# Redesigning a minibinder for a Flavobacterium lipocalin-like domain-containing protein

Target sequence: MTIKTLSLLVLIFSISCKKTESSPKNFVGTWYDTGFKAENKTIIKILDNNTFLYNRGNSNWTGFSNGTWKIIGDTIELSSSKMEECYNVSTFSDCDVSNEKNKITTTIPGCIPEIDVSYVIITKEKFYIKNDSLIYKSKTSSKCLDKLKISFAKTPKTKK

Starting binder: PDLESVSDEEFAEILANLSPSEQRAYRLFREHQAPLWEDPGVSPEEARQEFRVDFVRRIARRRQ

Structure prediction before any mutation:
């Protein structure tokens, strides 16, 4: 007596499945910094298992991060996992103004890092794709963040 | 030392004399710095020398 209603339910499920295929594919891959000045390089690897890897550095400094991502509208939101080993902490951008109140210097309070490698804390930072570029979407307007061009491309920018 | 480059023999000697904690640092440095030099615009030799020089400088600072 309910066979026809079962067929309608299957159709509804099919429509829902198509909705989730398109957005994450555009973000997955390796992204190279295109707004980087000569001293720093940054690479973000967005993996299809909802995780990311982040590497940043120059000849005098090494930073990394890792964590999870999720899709929010037309953006991808990255959040660093809690680091259980002792590292120095670095901010995602140079525009962090919370100096005295939020002085987090190490990943574990009071620890002494053995290794000169920093953990970069990324807290719900959003990016969108425009013209094949992954572009940072700032949480708040500030003159510092507006001037800071945080963007990436799947093709390394270095040609020299 | 005045570091413009580090030969294969010099680097092998440095690696052979790393402490266990320095070996752990070397692995993390390879894991997190090496991707930054995997750039088609940079020759493999240039990338290798930048990595070696950077690592040797970091080890020297750590030992102070």
């Amino acid at each position: 007596m309910t066979i026809k209603t079962l067929s309608l339910l299957v159709l509804i499920f099919s429509i829902s499945c198509k909705k989730t295929e398109s957005s994450p594919k555009n973000f997955v891959g390796t992204w190279y910094d295109t707004g980087f000045k000569a001293e720093n390089k940054t690479i973000i690897k967005i993996l299809d298992n909802n995780t990311f890897l982040y590497n940043r550095g120059n000849s005098n400094w090494t930073g990394f991060s890792n964590g999870t991502w999720k899709i929010i509208g037309d953006t991808i939101e990255l959040s660093s996992s809690k680091m259980e080993e002792c590292y120095n902490v670095s901010t995602f951008s140079d525009c962090d103004v919370s100096n005295e109140k939020n002085k987090i210097t190490t990943t574990i309070p009071g620890c002494i890092p053995e290794i000169d490698v920093s953990y970069v804390i990324i807290t719900k930072e959003k990016f969108y794709i425009k013209n094949d570029s992954l572009i940072y979407k700032s949480k708040t307007s500030s003159k510092c963040l507006d001037k800071l061009k945080i963007s990436f491309a799947k093709t390394p920018k270095t040609k020299k | 030392p005045d570091l413009e480059s580090v030969s294969d023999e010099e680097f092998a000697e440095i690696l052979a004399n790393l402490s266990p904690s320095e070996q752990r640092a070397y692995r993390l440095f390879r894991e997190h710095q090496a991707p930054l030099w995997e750039d088609p615009g940079v020759s493999p030799e240039e990338a290798r020398q930048e990595f070696r020089v950077d690592f040797v400088r970091r080890i020297a600072r750590r030992r102070q």

All structures and binding outcomes here are computed predictions, not measurements.

## Design 1

How does P35E+R58K change affinity relative to the baseline (the best design so far, initially the starting binder)?

Prediction: It probably lowers it sharply. Binder P35, in helix 2, grazes target I43 and N55, while R58, in helix 3, hydrogen-bonds to target T62 and the W61 and D116 backbones. Lysine may not bridge as many partners, but the variant has no reliable pose and neither change can be singled out.

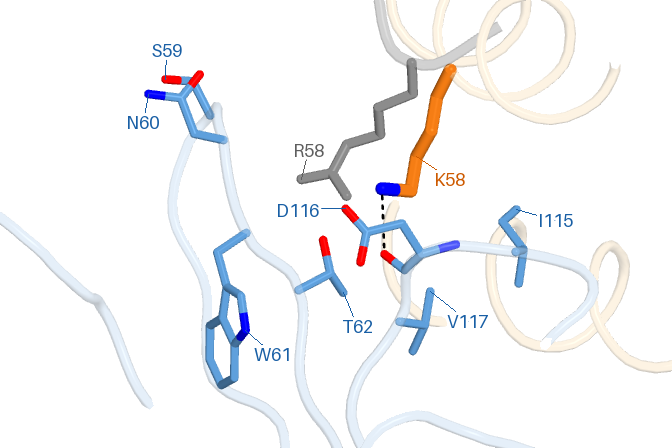
R58K near target W61, T62 and D116, with the old side chain gray, the new one orange and target residues blue. Each close-up shows one of several predicted models, with close polar atoms joined by dashes; the discussion ignores those that don't recur across predictions.

## Design 2

Would R58S be preferred over the baseline?

Prediction: No, the baseline binds better. The variant cannot be placed with confidence. Serine is presumably too short to make arginine's hydrogen bonds.

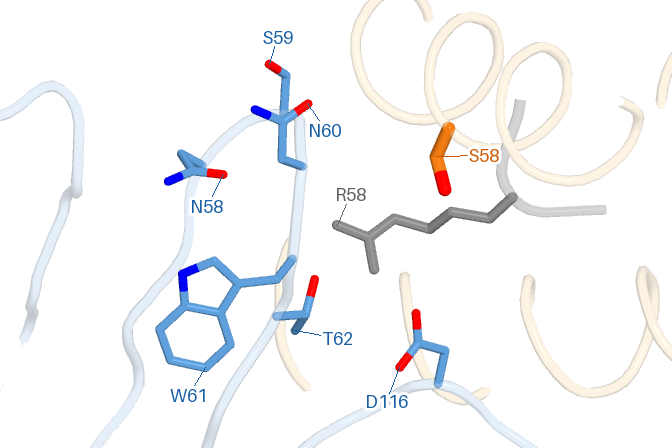
R58S near target W61, T62 and D116.

## Design 3

What would you expect from E38K+D39P?

Prediction: Weaker binding, likely. In the binder loop after helix 2, E38 brushes target Y32 and D39 forms a salt bridge with target K41. Proline cannot form that bridge and restricts the backbone, but with two changes and an uncertain pose, the cause is unresolved.

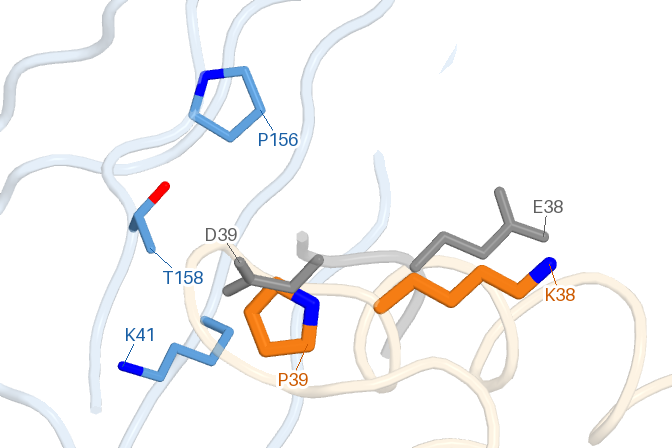
E38K+D39P near target K41, P156 and T158.

## Design 4

Does H32K improve binding?

Prediction: No, it makes binding worse. Binder H32, in helix 2, lies against target F64 and makes a backbone hydrogen bond with N55. No dependable pose emerges; a flexible, charged lysine may replace the ring poorly.

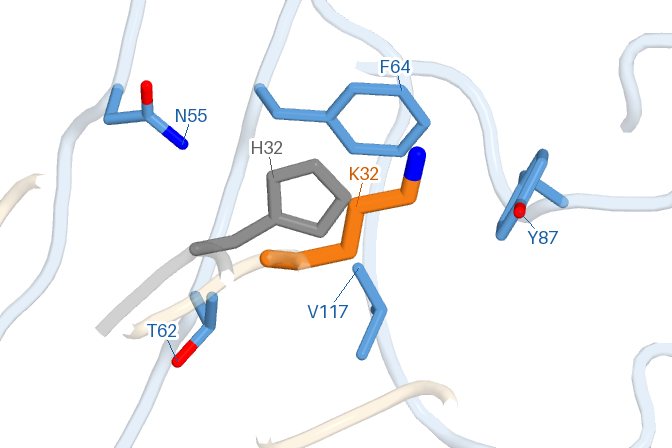
H32K near target N55, F64 and Y87.

## Design 5

Does V53T help or hurt?

Prediction: Neither. Both side chains are similar in size, and at this helix 3 position neither consistently touches the target.

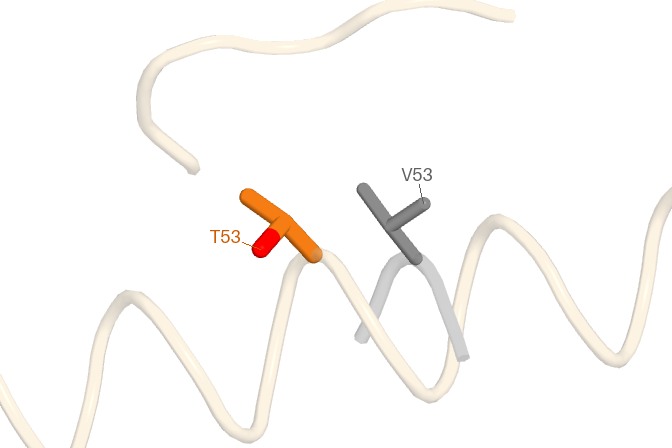
V53T, with no target residue close enough to draw.

## Design 6

How does P35F change affinity?

Prediction: It probably lowers it. Phenylalanine may be too bulky where proline lightly meets target I43 and N55, though the variant's placement is uncertain.

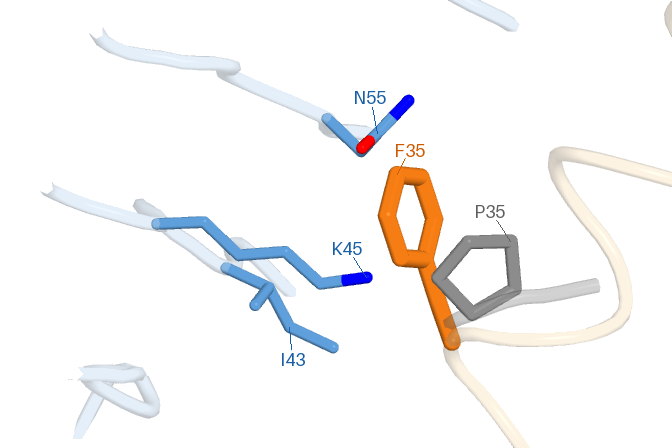
P35F, overlaid on the earlier design's pose, near target I43, K45 and N55.

## Design 7

Would S5N be preferred over the baseline?

Prediction: No; neither binds better. This polar swap sits in a loop near the binder's N-terminus, without lasting target contact before or after.

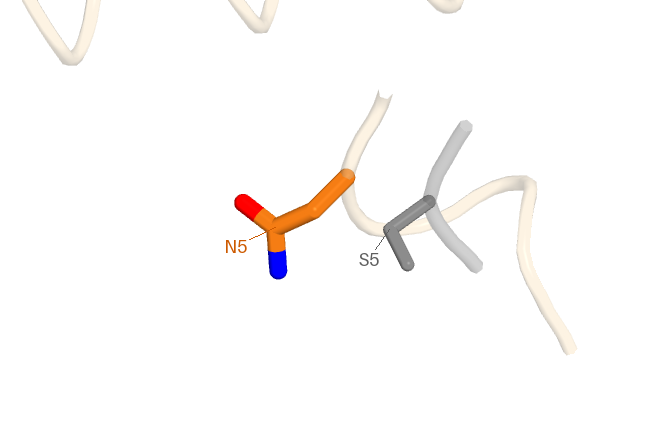
S5N, with no target residue close enough to draw.

## Design 8

What would you expect from R24H?

Prediction: Roughly unchanged binding. Binder R24, in helix 2, gives up a salt bridge with target E114, and histidine rests against target I115 instead, perhaps compensating. The baseline is still the starting binder.

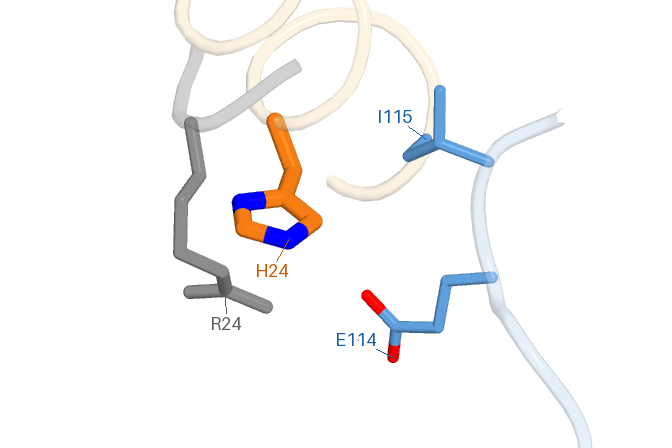
R24H near target E114 and I115.

## Design 9

Does D39Q+V42Y improve binding?

Prediction: Yes, and this becomes the baseline. Binder position 39 trades its salt bridge with target K41 for contact with Y32, whose ring may suit the longer, neutral glutamine. In the same loop, Y42 only skims target K41, as valine did. Binder R58 also gains contact with target N60. This design alone cannot divide the credit.

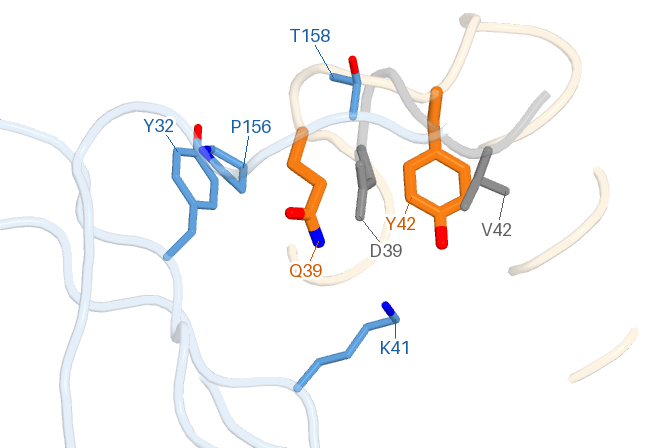
D39Q+V42Y near target Y32 and K41.

## Design 10

Does W37F help or hurt?

Prediction: It helps, and joins the baseline. At the end of helix 2, tryptophan leans on target K41, which phenylalanine scarcely reaches. Binder F29 gains contact with target V117, while D54 eases off target S59 and R58 off N60 and W61. The smaller ring may let the helix settle differently, but the contacts do not clearly explain the gain.

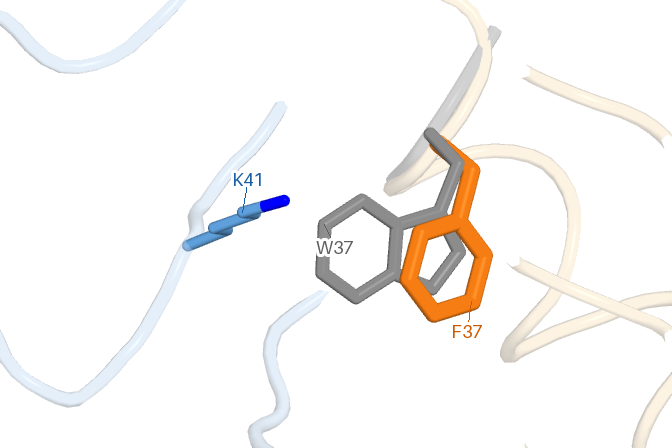
W37F near target K41.

## Design 11

How does D54H change affinity?

Prediction: It probably lowers it greatly. In helix 3, aspartate just brushes target S59, whereas histidine presses against it. Binder Q33 loses its hold on target T62, and R58 its hydrogen bond to the S59 backbone. The ring may disturb this polar network.

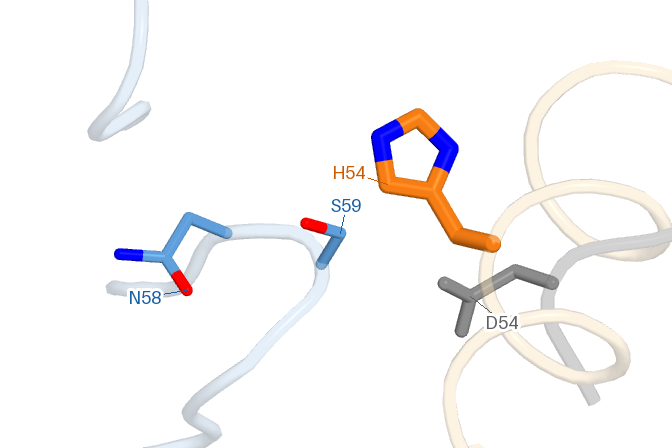
D54H near target N58 and S59.

## Design 12

Would L36F be preferred over the baseline?

Prediction: No, the baseline binds far better. Binder L36, in helix 2, nestles against target strand residues K41, I43, N55, R56 and G57. Phenylalanine gains T42 but loses G57. Binder F29 also leaves target T62 and V117, and H32 loses its bond with N55, suggesting that the larger ring displaces the helix.

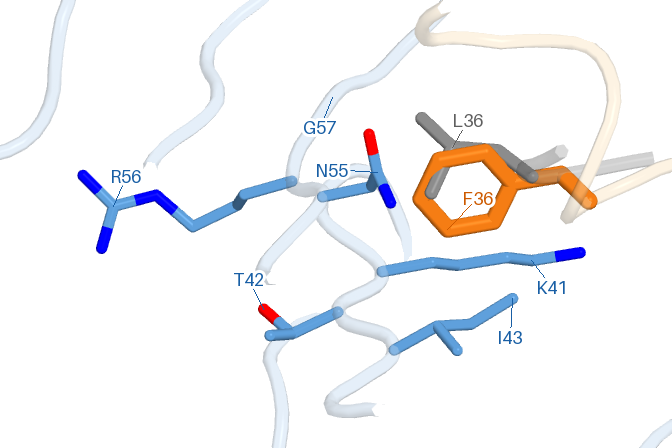
L36F near target K41, I43, N55 and G57.

## Design 13

What would you expect from D54H+R57Q?

Prediction: Much weaker binding, likely. Binder position 57, in helix 3, has no persistent target contact either way. H54 hydrogen-bonds to the target S59 backbone, while binder R58 exchanges its N58 and S59 backbone bonds for target D116. D54H alone fares similarly, making it the likely cause.

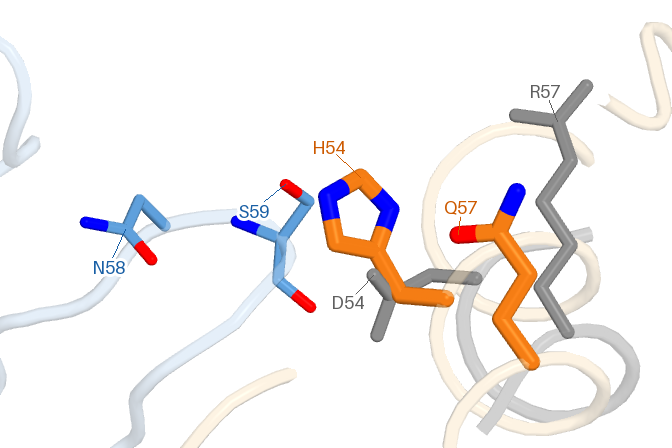
D54H+R57Q near target N58 and S59.

## Design 14

Does Q33T improve binding?

Prediction: No, it makes binding much worse. From helix 2, binder Q33 hydrogen-bonds to target T62 and the N58 backbone. Threonine still touches T62 but makes neither bond, probably for lack of reach. Binder F29 also loses target T62 and V117.

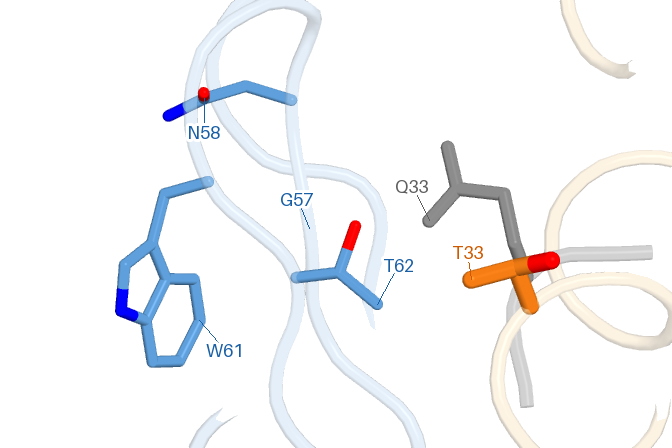
Q33T near target N58 and T62.

## Design 15

Does Y42V help or hurt?

Prediction: It helps, and is carried forward. Restoring the binder's original valine removes only a faint contact with target K41, so the contacts do not explain the gain. The result suggests that D39Q drove the improvement in design 9.

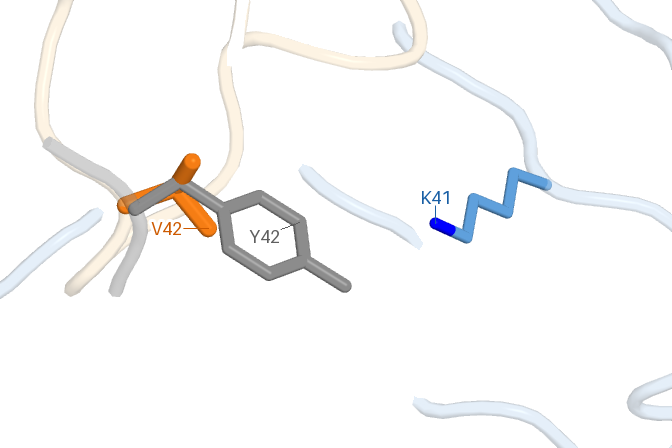
Y42V near target K41.

## Design 16

How does L36F change affinity on the new baseline?

Prediction: It probably lowers it sharply. Phenylalanine keeps target K41, I43 and N55 but loses R56 and G57, and binder Q33 loses its bond to the target N58 backbone. Again, the ring seems to fit poorly.

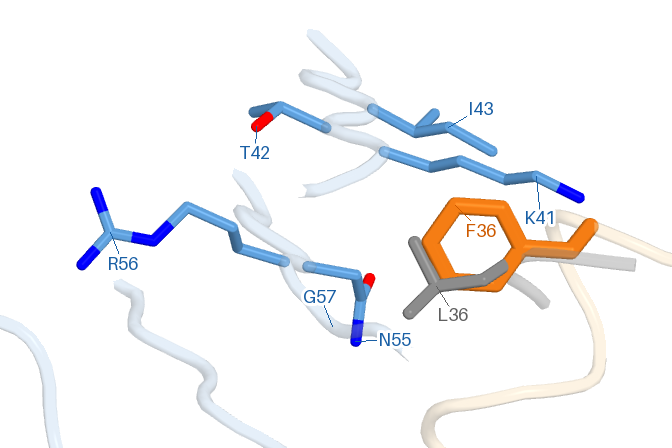
L36F near target I43, N55, R56 and G57.

## Design 17

Would Q33S be preferred over the baseline?

Prediction: No, the baseline binds better. Serine hardly reaches target T62 and makes neither of glutamine's hydrogen bonds. As with threonine, a short polar side chain appears insufficient.

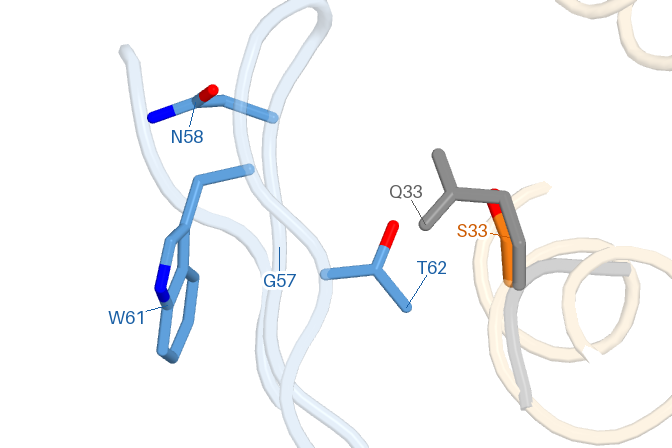
Q33S near target N58 and T62.

## Design 18

What would you expect from E4D+L36F?

Prediction: Much weaker binding, likely. Binder E4, in the N-terminal loop, has no regular target contact, and the variant yields no trustworthy pose. L36F, unfavorable on its own, is the probable cause.

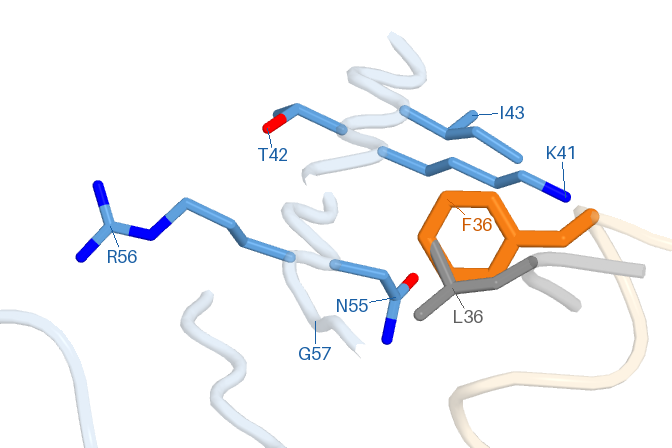
L36F near target I43, N55 and G57.

## Design 19

Does D54H improve binding on this baseline?

Prediction: No, it makes binding much worse. Histidine sits against target S59, and binder R58 swaps its bonds to the N58 and S59 backbones for one to the target D116 backbone. Every D54H variant loses the bond from R58 to S59, suggesting that the ring diverts the arginine.

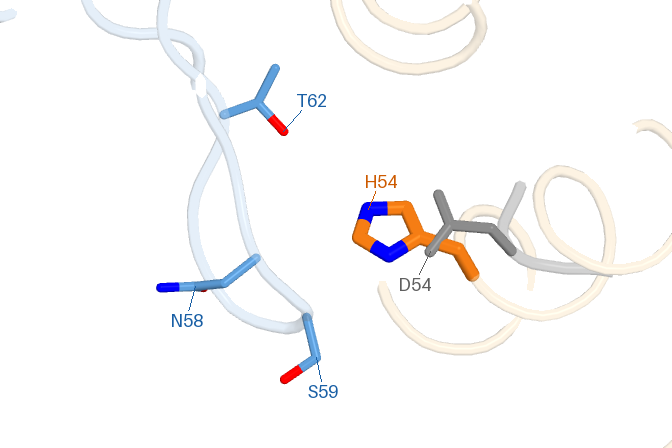
D54H near target N58, S59 and T62.

## What this target wants

The best design is design 15, the starting binder with W37F+D39Q. It has a confidently modelled interface and is predicted to bind far better than the start.

Final binder: PDLESVSDEEFAEILANLSPSEQRAYRLFREHQAPLFEQPGVSPEEARQEFRVDFVRRIARRRQ

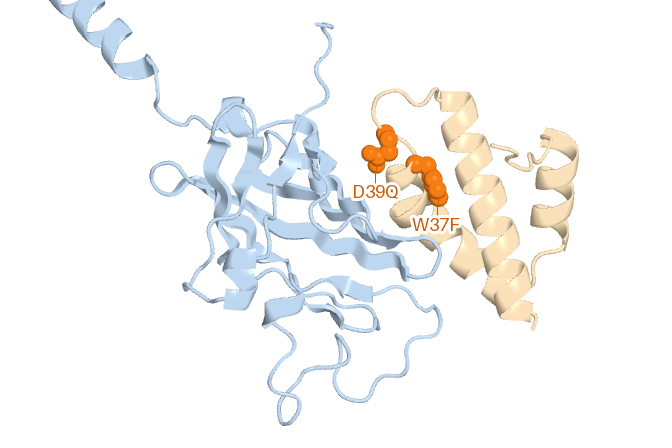
The final complex, with the target pale blue, the binder pale orange and side chains that differ from the start as orange spheres.

The predictions favor an interface carried mainly by binder helix 2: leucine at 36 against the target's strands, histidine at 32 against F64, and a long glutamine at 33 reaching T62 and the N58 backbone. Binder A25, L28 and F29, never varied, add nonpolar contact with the target patch around I115 and V117. From helix 3, arginine at 58 supplies hydrogen bonds to target T62 and the N58 and S59 backbones.

At the edge, the predictions favor phenylalanine over tryptophan at binder position 37, valine over tyrosine at 42, and probably glutamine at 39, beside target Y32. Positions 5, 24 and 53 tolerate the changes tried. The changes to avoid, on these predictions, are phenylalanine at 35 or 36, histidine at 54, lysine at 32, and short side chains at 33 or 58.